Interviewer: The target is the loader and inhibitor of G40P protein: MDSTEIISQLIQRRKDLHPDDPAIQEIWNEMVEVLKDNEEKTISLFNSSSKEELYWLSEIFEDLSFEFQSKKLIDCLLELQEKSPDIDMEDDILYAKESMNNDQ

The starting nanobody, numbered sequentially along its chain, is: EVQLVESGGGLVQPGRSLTLSCAASGFTGIPKVMGWYRQAPGKQRELVALIIADKPYYADSVKGRFTISRDNAKNSIYLQMNSLRPEDTALYYCAKILLRGGYSGDEEYNYWGQGTQVTVSS

The two are predicted to dock like this:
């Protein structure tokens, strides 16, 4: 099963859980595990995602930024926000920026 | 400046209905996660209902009696409260929250209104 199909199933499982359910963290961890090893596929997935999918994926933007340490990912997220200004991702993108290591 | 302004609270008899409204302003885009929390005297603030994107979630104590809805054009959410009980008496807060490691526990980017009082008494 490719990563797009796995992520789609994980989003559905996330949607089915009550926001107080501690199992949500397990789903977030699984999403990160699926995506963290291939930045190009992750960016491609984000760029092809619907607005609804981006709402749910924004919950792990910080985690992925921590894993990738990539300005390219941040630029992708900023472009997504610009293309879809009605999606509330501003704070998630700020956390993603803050998770990058700024040491030289 | 971010603002959440609640309205619609009041004093009602048991079994009656109220509708709470919350207008959100100053946010970029349509808030992803909004909802209602309540705090009764001497108790901790508790979740009543959240709407995440277009999917609602309810605390067990209100499921079937309360309905949360959103009007994205007005950047507003509503709480229809039916069959009110004395134990629903509380200060009701509109909230915009960030779910990222906890449901309502990340206080840094959570925003709260000043609250609207609902009192259910005979």
């Amino acid at each position: 099963m490719d990563s797009t199909e796995i992520i789609s199933q994980l989003i559905q499982r996330r949607k089915d859980l009550h926001p107080d359910d501690p199992a949500i963290q397990e789903i977030w961890n699984e999403m990160v595990e699926v995506l963290k090893d291939n930045e190009e596929k992750t960016i491609s997935l984000f760029n092809s995602s619907s607005k609804e999918e981006l709402y749910w994926l924004s919950e792990i933007f910080e985690d992925l930024s921590f894993e990738f340490q990539s300005k390219k990912l941040i630029d992708c997220l900023l472009e997504l926000q610009e293309k879809s200004p009605d999606i509330d991702m501003e704070d998630d993108i700020l956390y993603a920026k803050e998770s990058m290591n700024n040491d030289q | 400046e971010v603002q959440l302004v609640e309205s619609g609270g009041g004093l009602v008899q048991p079994g009656r209905s109220l509708t709470l409204s919350c207008a959100a302003s100053g946010f970029t885009g349509i808030p992803k996660v909004m909802g209602w929390y309540r705090q009764a005297p001497g108790k901790q603030r508790e979740l009543v209902a959240l709407i995440i994107a277009d999917k609602p979630y309810y605390a067990d104590s209100v499921k079937g009696r309360f309905t949360i809805s959103r009007d994205n054009a007005k950047n507003s959410i509503y709480l229809q409260m039916n069959s009110l009980r004395p134990e629903d008496t509380a200060l009701y807060y509109c909230a915009k929250i960030l779910l990222r490691g906890g449901y309502s526990g990340d206080e840094e980017y959570n925003y709260w209104g000043q609250g609207t009082q609902v009192t259910v008494s005979s």

All structures and binding effects here come from computation rather than measurement.

What does L99R in the binder's CDR3 do?

Designer: Predicted binding is about the same, so the starting design remains the incumbent. Leu99 only grazes the target, whereas arginine lies against target Trp28 and Glu59 and forms a salt bridge with Asp63. However, the pose shifts and contacts elsewhere come and go, which may cancel the benefit.

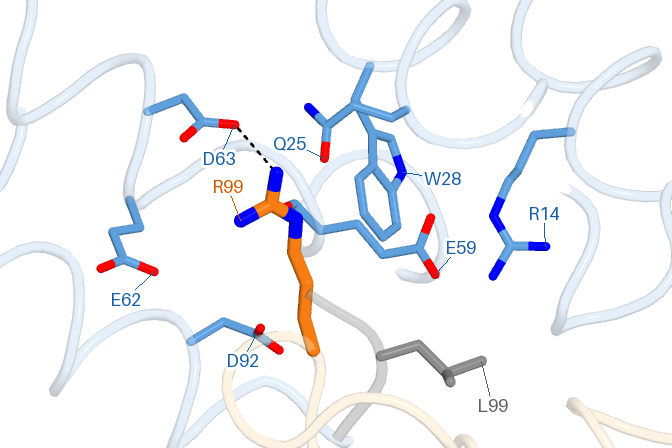
L99R, with the old side chain gray, the new one orange and target residues blue, including Trp28, Glu59 and Asp63. The close-ups each come from a single predicted structure, whose polar contacts are dashed; a bond that most other predictions lack is treated as absent in the text.

Interviewer: And Y109R, further along that loop?

Designer: This mutant ranks higher and becomes the incumbent. Tyr109 rests against target Asp91 and Tyr95. Arginine keeps the Tyr95 contact and adds a salt bridge to Glu62. It probably suits this spot because its long side chain can lie along an aromatic ring while delivering positive charge to a nearby acid.

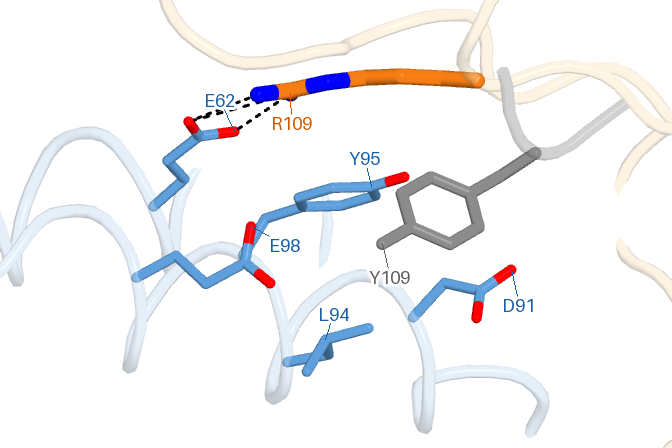
Y109R beside target Glu62, Asp91 and Tyr95.

Interviewer: How about A53Q in CDR2?

Designer: The ranking hardly moves, and Ala53 stays. Both side chains touch target Tyr55, and glutamine's amide finds no hydrogen-bond partner on the target, so the extra length seems to add little.

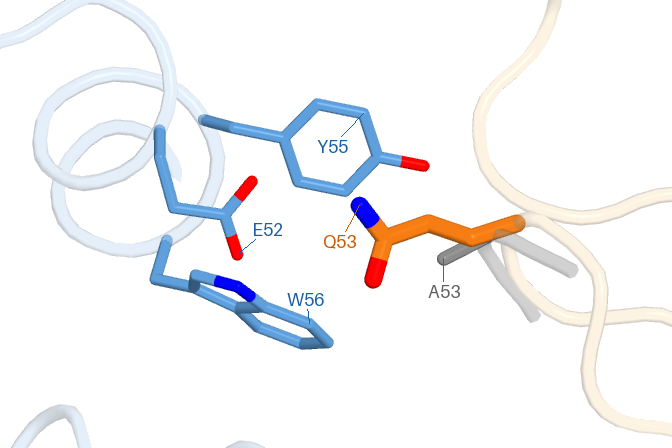
A53Q with target Glu52, Tyr55 and Trp56.

Interviewer: What happens with K96Y, at the base of CDR3?

Designer: It is expected to reduce affinity sharply and is dropped. Lys96 forms salt bridges with target Asp88 and Asp91, which a neutral tyrosine cannot do. Lost charge pairing is a plausible cause, as is the ring's bulk, but the mutant has no reliable pose to inspect.

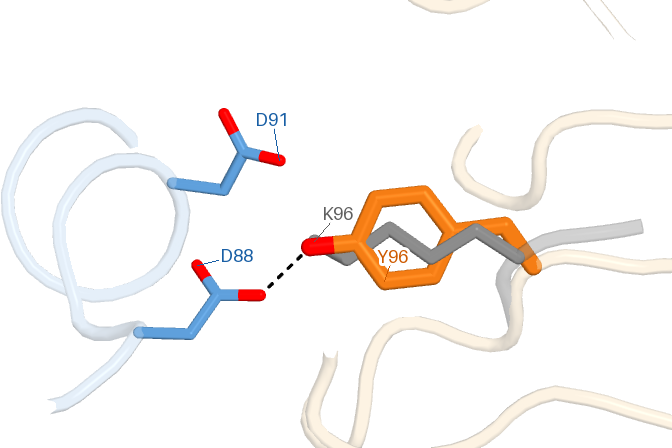
K96Y near target Asp88 and Asp91.

Interviewer: And the CDR3 pair R100M/Y103V?

Designer: Predicted binding is much weaker, so neither edit is kept. In the incumbent, Arg100 lies against target Trp28 and Glu59 and pairs with Asp63, which binder Tyr103 also touches. The mutant removes a charge and an aromatic ring together. It cannot be placed on the target with confidence, and the blame cannot be divided between the edits.

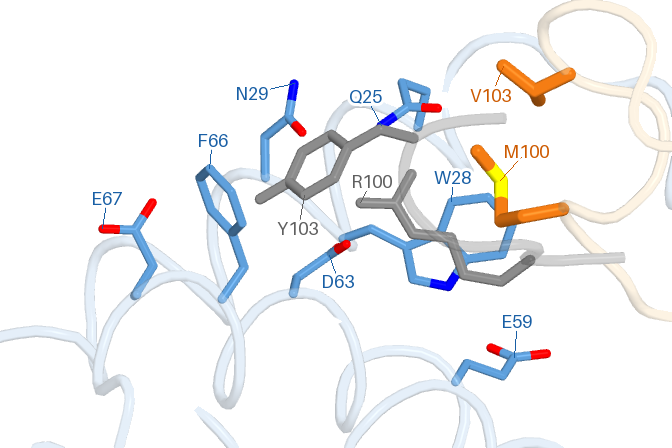
R100M/Y103V laid onto the earlier design's pose, with target Trp28, Glu59 and Asp63.

Interviewer: What about K55T in CDR2?

Designer: It ranks level with the incumbent, which stays. Binder Lys55 only brushes target Asp16 at this stage, and threonine makes no lasting contact. Nearby, binder Tyr57 trades a hydrogen bond to the backbone of target Leu17 for one to Lys15, apparently an even exchange.

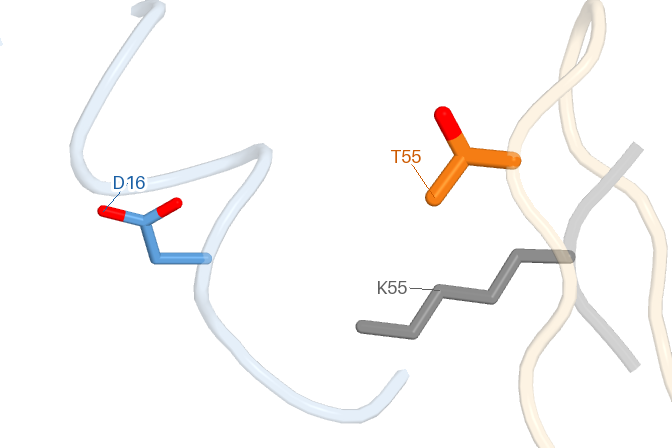
K55T next to target Asp16.

Interviewer: How does I30Y in CDR1 fare?

Designer: Expected affinity is essentially unchanged, and Ile30 is retained. Its backbone hydrogen-bonds to that of target Asp86, while tyrosine merely skims Asp86 and Asp88. The larger ring appears to find nothing to settle against on this acidic loop.

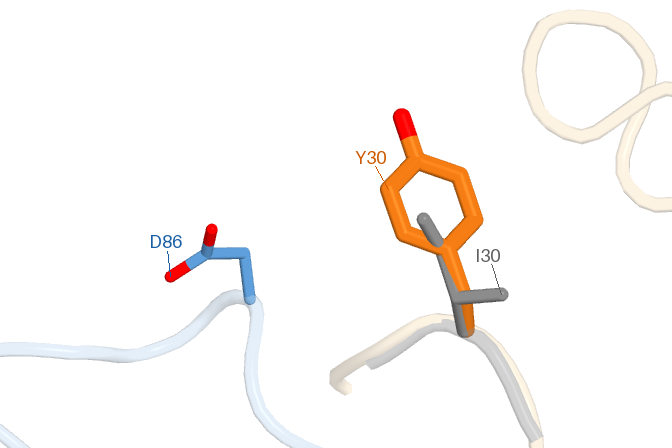
I30Y alongside target Asp86.

Interviewer: Back in CDR3, what does Y103D do?

Designer: The mutant ranks about the same and is not adopted. Tyr103's contact with target Asp63 gives way to a glancing one with Gln25. The ring thus seems dispensable in this incumbent, though that does not establish how valine alone would behave.

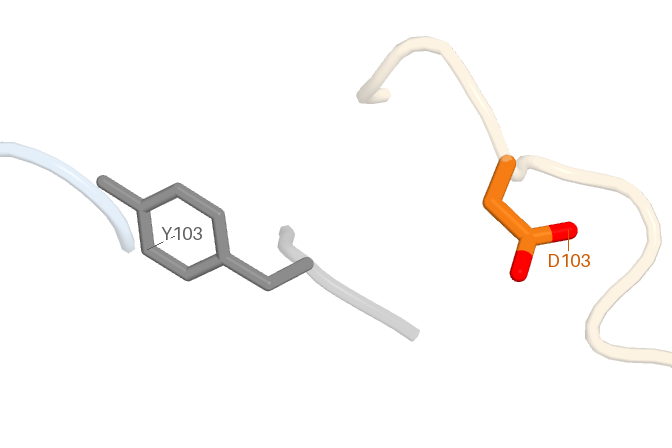
Y103D with the old binder laid onto the new pose and no target residue close enough to draw.

Interviewer: And R109V?

Designer: That ranks lower, so Arg109 stays. Short, uncharged valine cannot reproduce the salt bridge to target Glu62 and may struggle to reach Tyr95. This is an inference from chemistry, since the mutant's pose is uncertain.

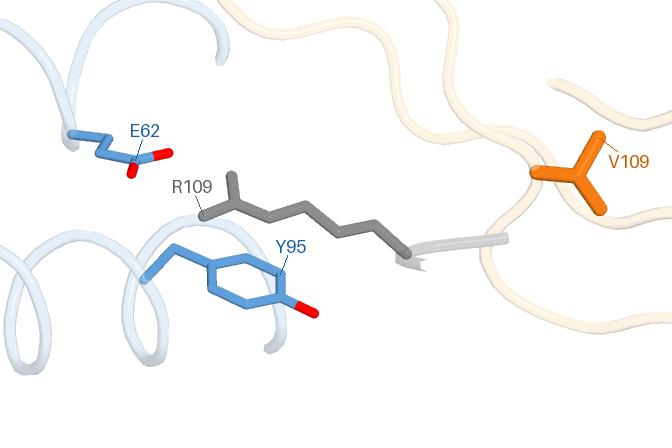
R109V superimposed on the earlier design's pose, with target Glu62 and Tyr95.

Interviewer: What comes of I52D/L98H, spanning CDR2 and CDR3?

Designer: The pair is expected to enhance affinity, and both edits enter the incumbent. Like isoleucine, Asp52 touches target Pro19 and Trp56, but it adds a salt bridge to Arg14 and a hydrogen bond to Tyr55, despite sitting near the like charge of Glu59. His98 keeps leucine's contact with target Tyr95 and extends to Asp91 and Asp92. Elsewhere, binder Lys55 gains a salt bridge to target Asp16, while binder Lys96 loses its bridge to Asp91. Polar side chains may suit these partly charged surroundings better, but neither edit can be credited alone.

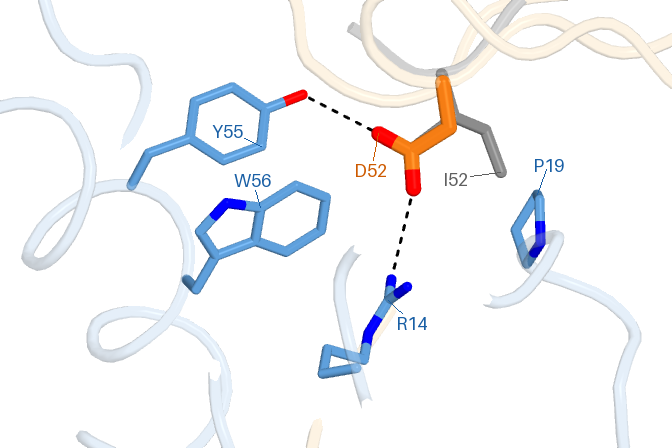
I52D among target Arg14, Pro19, Tyr55 and Trp56.

Interviewer: How about R100I/R109L?

Designer: It ranks far lower and is discarded. Both hydrophobic replacements touch target Tyr95, and Leu109 also meets Asp91, but Arg109's salt bridge to Glu62 disappears. Arg100 has only faint contacts in this incumbent. Removing two positive charges beside an acidic surface probably costs more than the new packing returns.

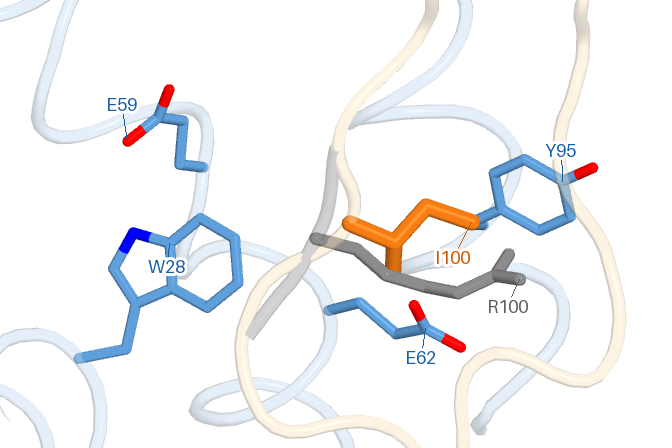
R100I with target Trp28, Glu59, Glu62 and Tyr95.

Interviewer: What if R109Y restores the starting residue?

Designer: Predicted binding is weaker, and arginine is kept. Tyrosine gives up the salt bridge to target Glu62 and now scarcely reaches Tyr95. The preference for arginine therefore survives the edits at binder positions 52 and 98.

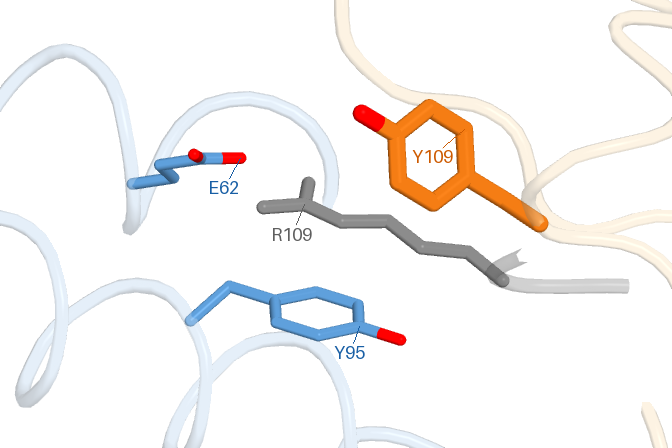
R109Y beside target Glu62 and Tyr95.

Interviewer: And G29Y in CDR1?

Designer: There is no appreciable change in rank, so Gly29 remains. Where glycine makes only light contact, tyrosine spreads over target Asp86, Ile87, Asp88 and Glu90. Yet binder Lys32 loses its salt bridge to target Asp92 and a hydrogen bond to Asp88's backbone. The added surface may just offset those losses.

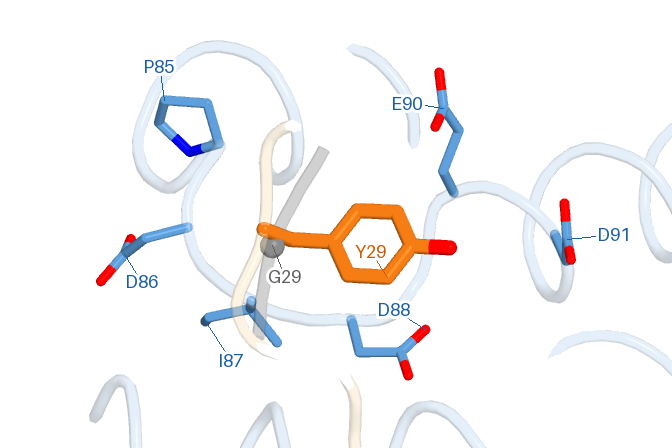
G29Y with target Asp86, Ile87, Asp88 and Glu90.

Interviewer: What does reversing a CDR2 charge with D52R do?

Designer: Affinity is expected to be greatly reduced, and Asp52 stays. Aspartate pairs with target Arg14, whereas arginine puts a positive charge beside it and loses the hydrogen bond to target Tyr55. It still touches Trp56 and bonds to Leu17's backbone, but repulsion and extra bulk probably outweigh that.

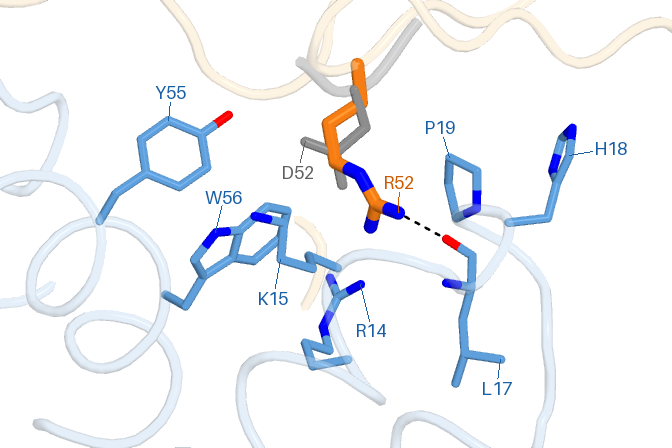
D52R near target Arg14, Leu17, Tyr55 and Trp56.

Interviewer: How does H98T in CDR3 compare?

Designer: It ranks lower than the incumbent, which keeps His98. Histidine lies against target Asp91, Asp92 and Tyr95, while threonine just grazes Tyr95. Polarity alone seems insufficient, as the side chain also needs to reach this helix.

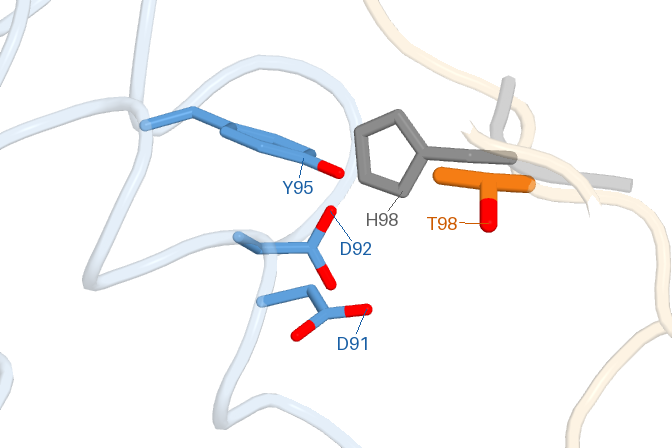
H98T facing target Asp91, Asp92 and Tyr95.

Interviewer: And G102Y, in the middle of CDR3?

Designer: Predicted binding is much stronger, making this mutant the incumbent. Glycine has no stable contact, but tyrosine both rests against target Asp20 and hydrogen-bonds to it. Binder Lys55 also settles against target Leu17 and His18, and binder His98 gains a hydrogen bond to Asp92. Meanwhile, binder Asp52 loses its links to target Arg14, Pro19 and Tyr55. The benefit may come from a closer fit around the target loop carrying Asp20, as well as from the ring itself.

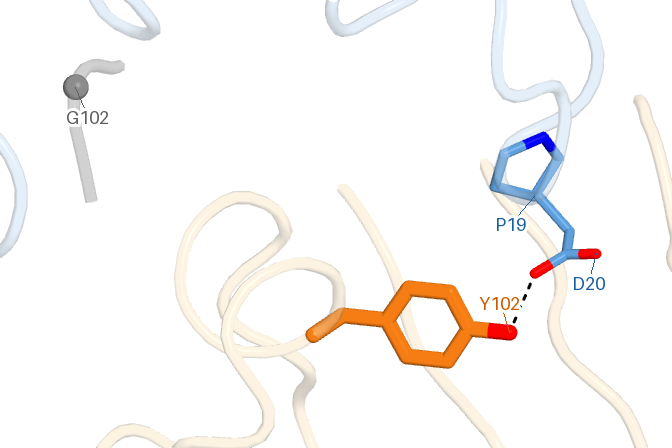
G102Y with the old binder laid onto the new pose, showing target Pro19 and Asp20.

Interviewer: What about R100N?

Designer: The two designs rank about equally, so Arg100 stays. In this incumbent it forms salt bridges with target Glu62 and Asp63. Asparagine loses those but preserves the contact with Trp28 and the hydrogen bond to Glu59's backbone. Positive charge therefore looks optional here, which cautions against blaming the earlier double mutants' decline on this charge alone.

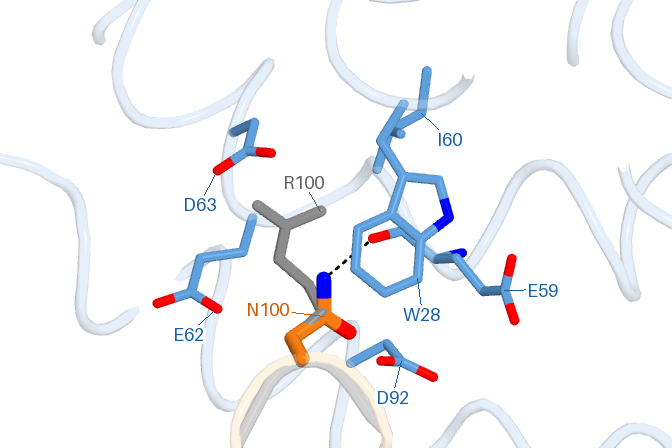
R100N among target Trp28, Glu59, Glu62 and Asp63.

Interviewer: And R109S?

Designer: This edit is expected to reduce affinity and is left out. Serine loses the salt bridge to target Glu62 and most of the contact with Tyr95. Binder His98, Leu99 and Tyr103 also lose contacts, suggesting that Arg109 helps hold CDR3 in place.

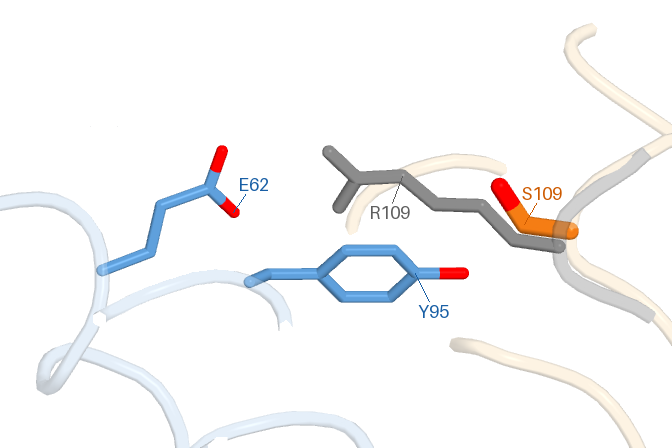
R109S next to target Glu62 and Tyr95.

Interviewer: Which design ranks highest overall?

Designer: The one carrying I52D/L98H/G102Y/Y109R. Its predicted binding is far stronger than the starting design's, and its interface is modelled with confidence. Its sequence is: EVQLVESGGGLVQPGRSLTLSCAASGFTGIPKVMGWYRQAPGKQRELVALIDADKPYYADSVKGRFTISRDNAKNSIYLQMNSLRPEDTALYYCAKIHLRGYYSGDEERNYWGQGTQVTVSS

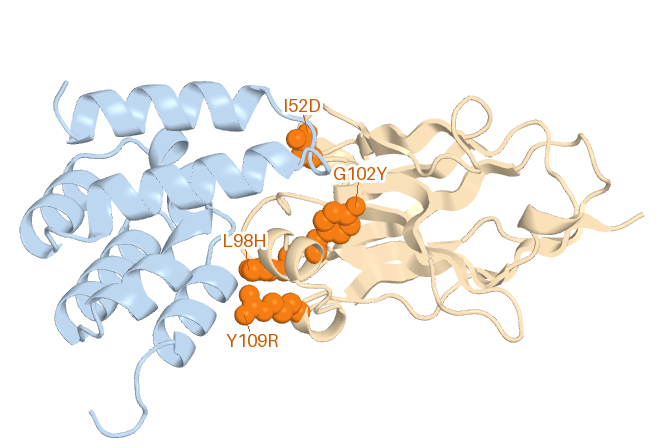
The whole final complex, with the target pale blue, the binder pale orange and the side chains changed by I52D/L98H/G102Y/Y109R as orange spheres.

Interviewer: So what does this target want from a binder?

Designer: The predictions favor well-placed positive charges against its acidic surface. Binder Arg109 pairs with target Glu62 while lying against Tyr95, and it outranks tyrosine, valine and serine. Binder Lys96 pairs with target Asp88. Binder Lys32 engages target Tyr55, Ser58, Asp88 and Asp92, though no mutant tests it directly.

They also favor polar rings that can both pack and hydrogen-bond: binder Tyr102 at target Asp20, and binder His98 at target Asp92 and Tyr95. Binder Lys55, Tyr57 and Tyr103 help enclose the target loop around His18 and Asp20. At binder position 100, either arginine or asparagine serves, touching target Trp28 and bonding to Glu59's backbone.

They disfavor arginine at binder position 52 beside target Arg14, tyrosine in place of Lys96, a short threonine at 98, and the paired hydrophobic replacements in CDR3. Extra charge or bulk, as with Arg99 or Tyr29, brings no predicted gain when the new contacts come at the expense of existing ones.